# Antibody mutations against 5-carboxymethyl-2-hydroxymuconate isomerase

Target, the isomerase from Pseudomonadota: MPHLHMEYTANLPQLDADKALLRFNHALVASGQFSEFDIKSRALKVETFRVGTGLGERGFVHVKLALLSGRSPEIKKQLSQSLLAVLQELCEWPASVELQLAVEIVDIDRESYAKLSFGH

Starting antibody Fv: VH: QVQLQQSGPRLVRPSQTLSLTCAISGDSISNGSSIWSWIRQSPSRGLEWLGRTIYYVGFSNEYAVSVKSRITVNPDTSRNQFTLQLNSVTPEDTALYYCARRRASDEGNAFDYWGQGTLVTVSS VL: QSALTQPASVSGSPGQSITISCTGTSSDIGNYDDITWYQQHPDKAPKVLLYYVNKRYSGVSSRFSGSKSGNTASLTISGLQAEDQADYHCSSQPSIKSIVFGGGTKLTVL

Backbone model:
Amino acid sequence: MPHLHMEYTANLPQLDADKALLRFNHALVASGQFSEFDIKSRALKVETFRVGTGLGERGFVHVKLALLSGRSPEIKKQLSQSLLAVLQELCEWPASVELQLAVEIVDIDRESYAKLSFGH
Amino acid sequence: QVQLQQSGPRLVRPSQTLSLTCAISGDSISNGSSIWSWIRQSPSRGLEWLGRTIYYVGFSNEYAVSVKSRITVNPDTSRNQFTLQLNSVTPEDTALYYCARRRASDEGNAFDYWGQGTLVTVSS
Amino acid sequence: QSALTQPASVSGSPGQSITISCTGTSSDIGNYDDITWYQQHPDKAPKVLLYYVNKRYSGVSSRFSGSKSGNTASLTISGLQAEDQADYHCSSQPSIKSIVFGGGTKLTVL
């Protein structure tokens, strides 16, 4: 069960969010860490945003992968590196935007996580 | 109900290629929740993970560093099986070889189904 | 090459409890909980007992329990039975490219 969240600034028209989520999910399956059906990803286009205090054209894409606790730090590092590589290759990023791409790994408390599945 | 059936020669000469096959029943090699692996066991090295393949759009392979230059895992969707090829073998490759399934899930690195094992001897 | 150290052998009498240790570095075991235990009878493939330190795999007796403290994981078998005589292996996954096993422990039931 992982949850992936992508937040991106509205000034990135080259970004196809649906295609990005599929590409992230492929990378997560390839890692061997998650069942394909359990991977849940979503995107949020951020209409109101600011990067620092500067007046130049700036933007960001932030990916957060929330996963059950107990994996090694090296596995988490490999996951964030894989997702960042996907981000880098997603599209031709606009040269006119000072852009930051980041991936964050967050542990979910394994003992308190609850889930039900229907429609098997 | 998942069963892994191994086959292949038991004697291989030094410098040749060791080749083993694992046939799957009760699951599919194309199941994206299953990771198909080769593990060997010897008195001197104990259990040693060699590599794995997983399917989702095409096959993705990872190999142990110690054998990476010599190993290939070849999946075959039409026969629902996967093979191990280990090139340039030496007597140190003599071991009991297992294929095994690991679930790509929150259960970590647990191998829940294993083949019957194939003792491969590398000698001249 | 194994980063996980187990005692070569342990023994106990029927009805007693025994504990098998599995020790590594912080990077091989201590910093995470992806620790698995296997039972292996002679001439048979390993069978999973516990995963994620202390979770019992389906069909495994409650006599088998697990714990981890610092760089050491432990398998405890209570109420020893003759059928428990086997080899026991611990395992961890330090990285996506690395699954490691302990050297194995032979349990003798006296």

VH meets the target's helix and loop from His26 to Ser35 and reaches Met1, Leu68 and Arg110. VL covers much of Gly70 to Gln78, along with Ser31, Arg110 and Glu111.

All structures and binding outcomes here are computed predictions, not assay results. Numbering is sequential along each chain, and residues marked VH or VL belong to the antibody. Each trial mutates the template, the best design so far.

## Trial 1: VH arginine 52 to valine, VH aspartate 106 to tryptophan

Problem: VH Arg52 hydrogen-bonds to target Ala30's backbone. VH Asp106 hydrogen-bonds to target Met1 and Arg110 and touches Leu68. Is complex formation favoured or disfavoured by these mutations?

Solution: Strongly disfavoured, the prediction says, so the template stays. The variant cannot be placed reliably. Lost hydrogen bonds or tryptophan's bulk could be responsible.

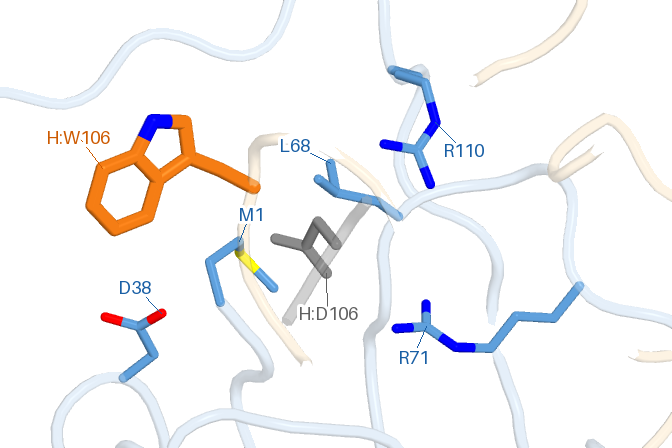
VH aspartate 106 (gray) to tryptophan (orange), overlaid on the template's pose, with target Met1, Leu68, Arg71 and Arg110 (blue). Throughout, dashed lines are the polar contacts of just the one model drawn; the text counts only contacts that most of the models share.

## Trial 2: VL aspartate 33 to asparagine, VL serine 95 to tyrosine

Problem: VL Asp33 shares a backbone hydrogen bond with target Gly70, and VL Ser95 rests against target Glu74. What's the likely effect?

Solution: Likely a loss in binding, and neither is kept. VL Tyr95 still meets Glu74 and VL Ile96 gains target Leu79, but VL Asn33 and Asp34 lose their backbone bonds to Gly70, which may explain the decline.

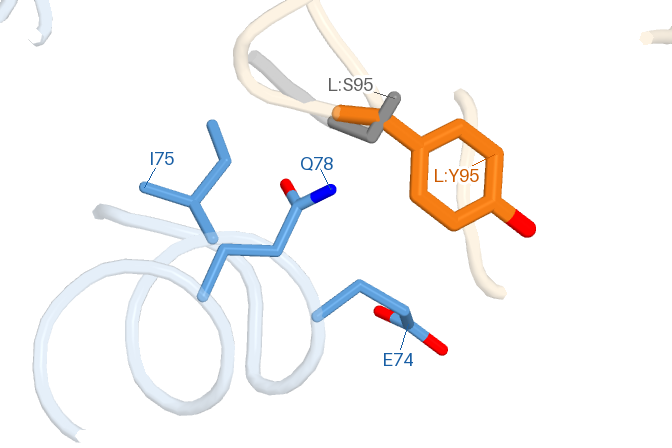
VL serine 95 to tyrosine, with target Glu74, Ile75 and Gln78.

## Trial 3: VH serine 60 to arginine

Problem: VH Ser60 grazes target Ala30. Does arginine leave affinity intact?

Solution: No, predicted affinity drops, and serine stays. Arginine makes fuller contact with Ala30, so the contacts do not explain the loss.

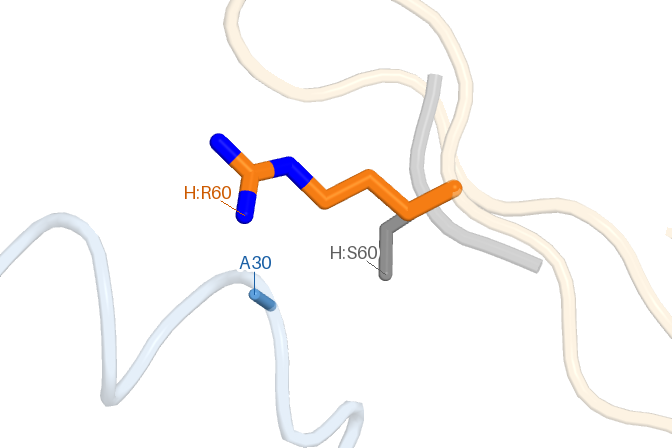
VH serine 60 to arginine, with target Ala30.

## Trial 4: VL isoleucine 96 to glutamine

Problem: VL Ile96 nestles against target Ser31, Ile75 and Gln78, its backbone hydrogen-bonding to Gln78. Claim: variant and template bind about equally. True or false?

Solution: False; the variant is predicted to bind worse and is dropped. Glutamine loses Ile75, suggesting that this spot prefers a nonpolar side chain. VL Asp34's bond to target Gly70 and VL Lys55's salt bridge to target Glu111 also disappear.

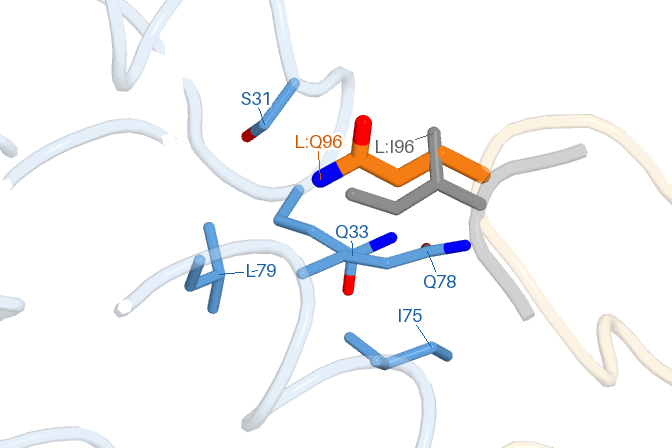
VL isoleucine 96 to glutamine, with target Ser31, Ile75 and Gln78.

## Trial 5: VH aspartate 106 to tyrosine, VL serine 95 to tyrosine

Problem: VH Asp106 engages target Met1, Leu68 and Arg110, while VL Ser95 touches target Glu74. Do two tyrosines favour or disfavour complex formation?

Solution: They are predicted to disfavour it strongly, and the template stands. No dependable binding geometry emerges. As in trial 1, an aromatic ring may fit poorly in the small aspartate's place, though neither trial isolates that mutation.

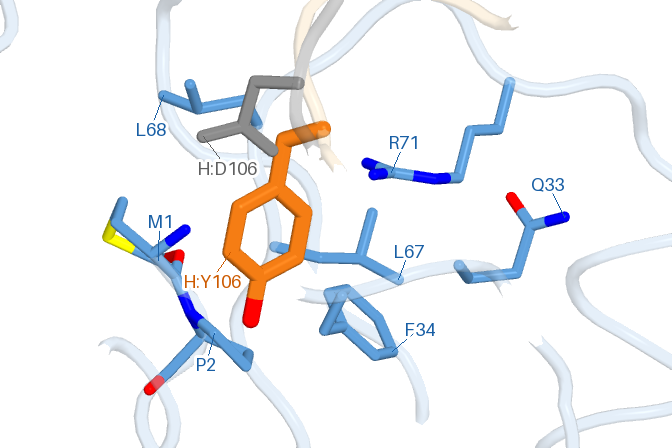
VH aspartate 106 to tyrosine, overlaid on the template's pose, with target Met1, Leu68 and Arg71.

## Trial 6: VH valine 57 to leucine, VL glutamine 93 to valine

Problem: VH Val57 leans on target His26, and VL Gln93 on target Ile75. What's the likely effect?

Solution: Likely weaker binding, so both are discarded. The modelled placement is too uncertain to show why, or which mutation matters.

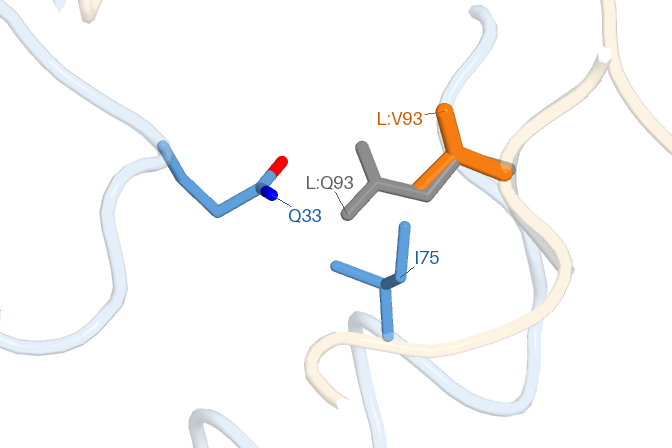
VL glutamine 93 to valine, with target Gln33 and Ile75.

## Trial 7: VL proline 94 to asparagine

Problem: VL Pro94's backbone hydrogen-bonds to target Ser72. Does asparagine leave affinity intact?

Solution: Yes, predicted affinity is about the same, and the template keeps proline. Asparagine gives up that bond and only brushes target Glu74. VL Tyr32, Asp34 and Lys55 lose their links to target Arg71, Gly70 and Glu111, respectively. New contacts may compensate: VL Ser27, Asn31 and Tyr32 pick up target Glu74, Ser72 and Ile75.

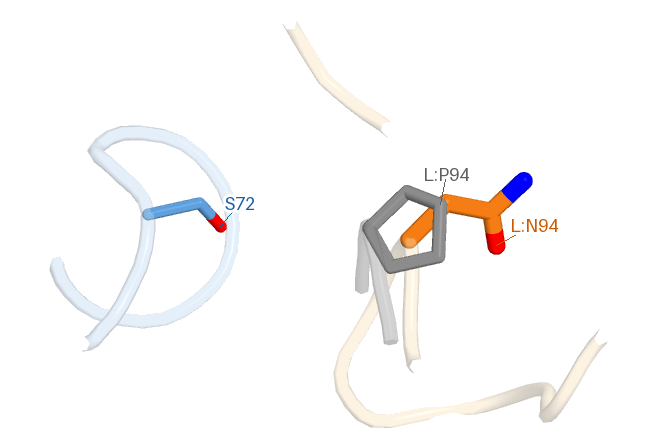
VL proline 94 to asparagine, with target Ser72.

## Trial 8: VH isoleucine 35 to valine

Problem: VH Ile35 sits against target Gly32. Claim: variant and template bind about equally. True or false?

Solution: False; the variant is predicted to bind better and becomes the template. Valine, one carbon smaller, scarcely reaches Gly32, while VH Arg102 gains a hydrogen bond to that glycine's backbone. The trimming may make room for this bond.

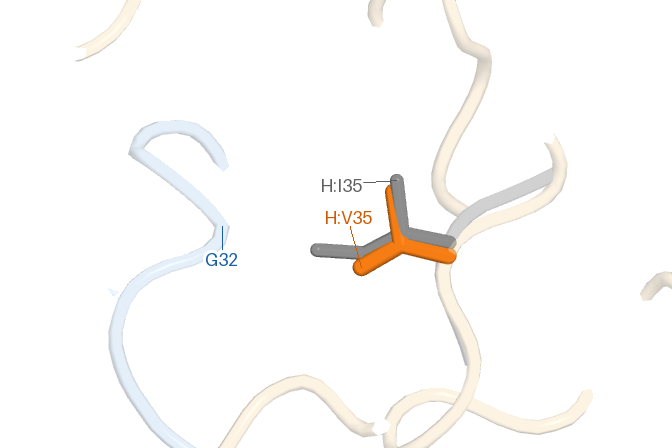
VH isoleucine 35 to valine, with target Gly32.

## Trial 9: VH tyrosine 55 to phenylalanine, VL asparagine 31 to aspartate

Problem: VH Tyr55 skims target Val29, and VL Asn31 lies against target Pro73. Is complex formation favoured or disfavoured?

Solution: Neither; predicted formation is essentially unaffected, and the template stays. VH Phe55 has no lasting target contact, and VL Asp31 keeps Pro73. Both mutations roughly preserve shape, which probably explains the tolerance.

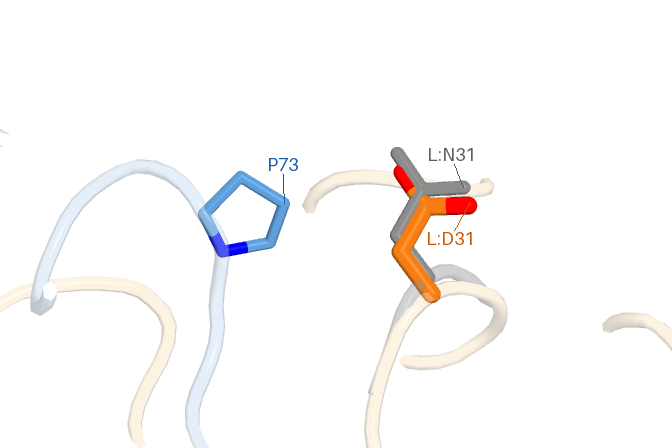
VL asparagine 31 to aspartate, with target Pro73.

## Trial 10: VH arginine 52 to glutamate, VH serine 60 to threonine

Problem: VH Arg52 hydrogen-bonds to the backbone of target Ala30, a residue that VH Ser60 now rests against. What's the likely effect?

Solution: Likely a loss in binding, so neither is carried forward. VH Thr60 keeps Ala30, but VH Glu52 loses steady contact. Glutamate cannot donate arginine's hydrogen bond, a loss that may outweigh a new bond between VL Gln93 and target Gln33.

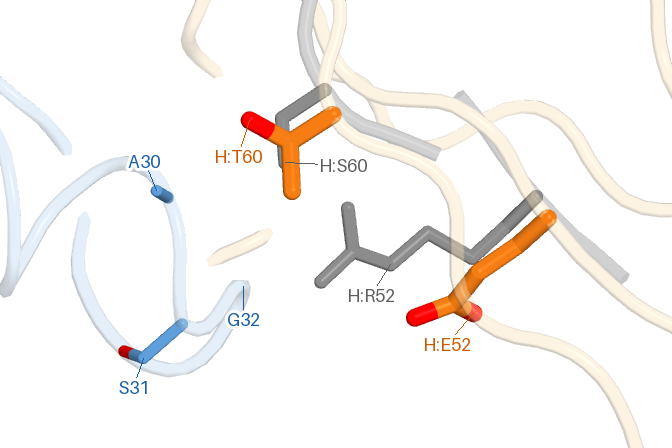
VH arginine 52 to glutamate and serine 60 to threonine, with target Ala30, Ser31 and Gly32.

## Trial 11: VL tyrosine 32 to asparagine, VL isoleucine 96 to leucine

Problem: VL Tyr32 touches target Ser72, and VL Ile96 meets target Ser31, Ile75 and Gln78. Do these mutations leave affinity unchanged?

Solution: No, predicted affinity increases greatly, and both enter the template. VL Asn32 keeps Ser72, VL Leu96 retains isoleucine's contacts and adds target Gln33, and VL Asp33 settles against target Gly70. Leucine's different branching may fit better while staying nonpolar, but the credit cannot be divided between the mutations.

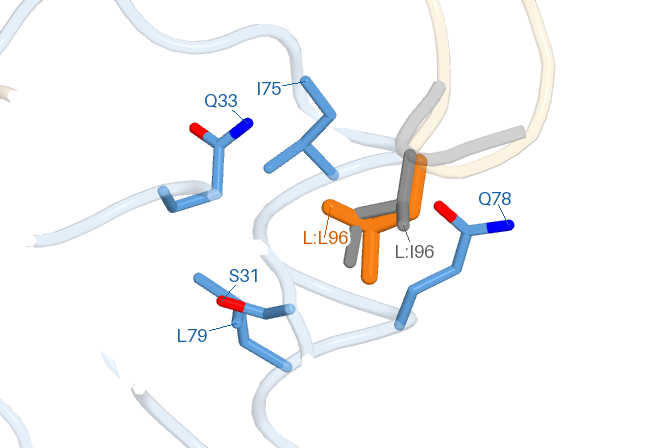
VL isoleucine 96 to leucine, with target Ser31, Gln33, Ile75 and Gln78.

## Trial 12: VH glycine 32 to serine

Problem: VH Gly32 has no consistent target contact. Claim: variant and template bind about equally. True or false?

Solution: True, by prediction, and glycine stays. Serine grazes target Val29 and Glu36, and VH Ile54 gains contact with target Ala30, apparently too little to matter.

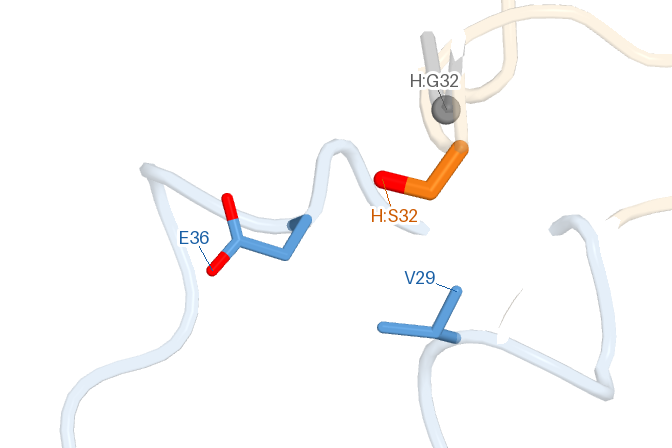
VH glycine 32 to serine, with target Val29 and Glu36.

## Trial 13: VH tyrosine 56 to alanine, VL lysine 97 to asparagine

Problem: VH Tyr56 lies across target His26, Val29 and Glu36, while VL Lys97 has no stable target partner. Is complex formation favoured or disfavoured?

Solution: Favoured in the prediction, so both join the template. VH Ala56 sits against target Val29 and Ala30, VH Ile54 also meets Ala30, and VL Asn97 brushes target Gln78. Removing the ring may let the VH loop fit the helix more closely, although neither mutation is tested alone.

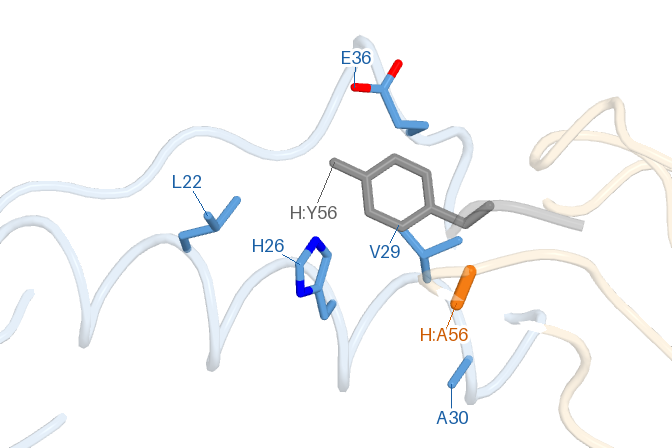
VH tyrosine 56 to alanine, with target His26, Val29, Ala30 and Glu36.

## Trial 14: VH glycine 32 to serine, VH glycine 108 to glutamate

Problem: VH Gly32 now just reaches target Val29, and VH Gly108 makes no persistent target contact. What's the likely effect?

Solution: Likely no real change in binding, and the template stays. VH Ser32 meets target Glu36, VH Glu108 finds no steady partner, and VL Tyr52 loses target Gly70. The gain and loss may cancel.

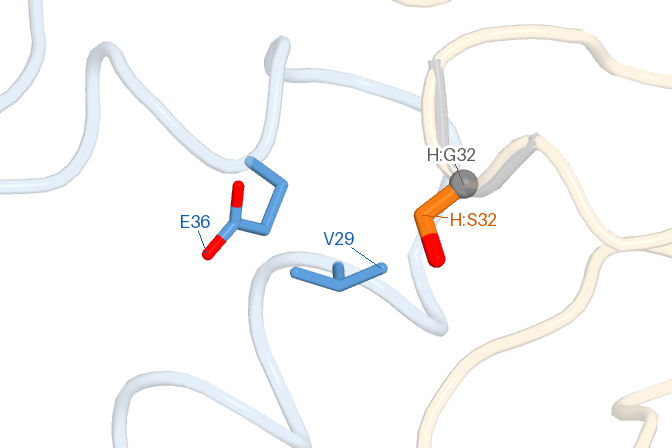
VH glycine 32 to serine, with target Val29 and Glu36.

## The resulting design

The best design is predicted to bind far better than the start, with a confidently modelled interface. In VH it carries isoleucine 35 to valine and tyrosine 56 to alanine. In VL it carries tyrosine 32 to asparagine, isoleucine 96 to leucine and lysine 97 to asparagine.

Final sequences: VH: QVQLQQSGPRLVRPSQTLSLTCAISGDSISNGSSVWSWIRQSPSRGLEWLGRTIYAVGFSNEYAVSVKSRITVNPDTSRNQFTLQLNSVTPEDTALYYCARRRASDEGNAFDYWGQGTLVTVSS VL: QSALTQPASVSGSPGQSITISCTGTSSDIGNNDDITWYQQHPDKAPKVLLYYVNKRYSGVSSRFSGSKSGNTASLTISGLQAEDQADYHCSSQPSLNSIVFGGGTKLTVL

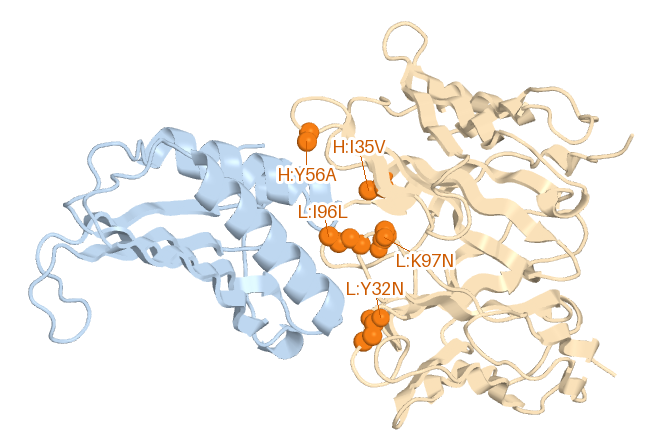
The final complex, with the target pale blue, the antibody pale orange and side chains that differ from the start as orange spheres.

## What this target wants

The predictions favour hydrogen bonds to the target's backbone: VH Arg52 to Ala30, VH Arg102 to Gly32, VH Asp106 to Met1 and VL Asp33 to Gly70. In the final model, VH Asp106 also forms a salt bridge with target Arg71.

They also favour a nonpolar side chain at VL 96 against target Ile75, leucine in the best design, and compact residues facing target Val29 to Gly32: valine at VH 35, serine at VH 60 and possibly alanine at VH 56.

They disfavour glutamine at VL 96 and arginine at VH 60. On evidence from paired mutations only, they also argue against replacing VH Arg52 or putting an aromatic ring at VH 106.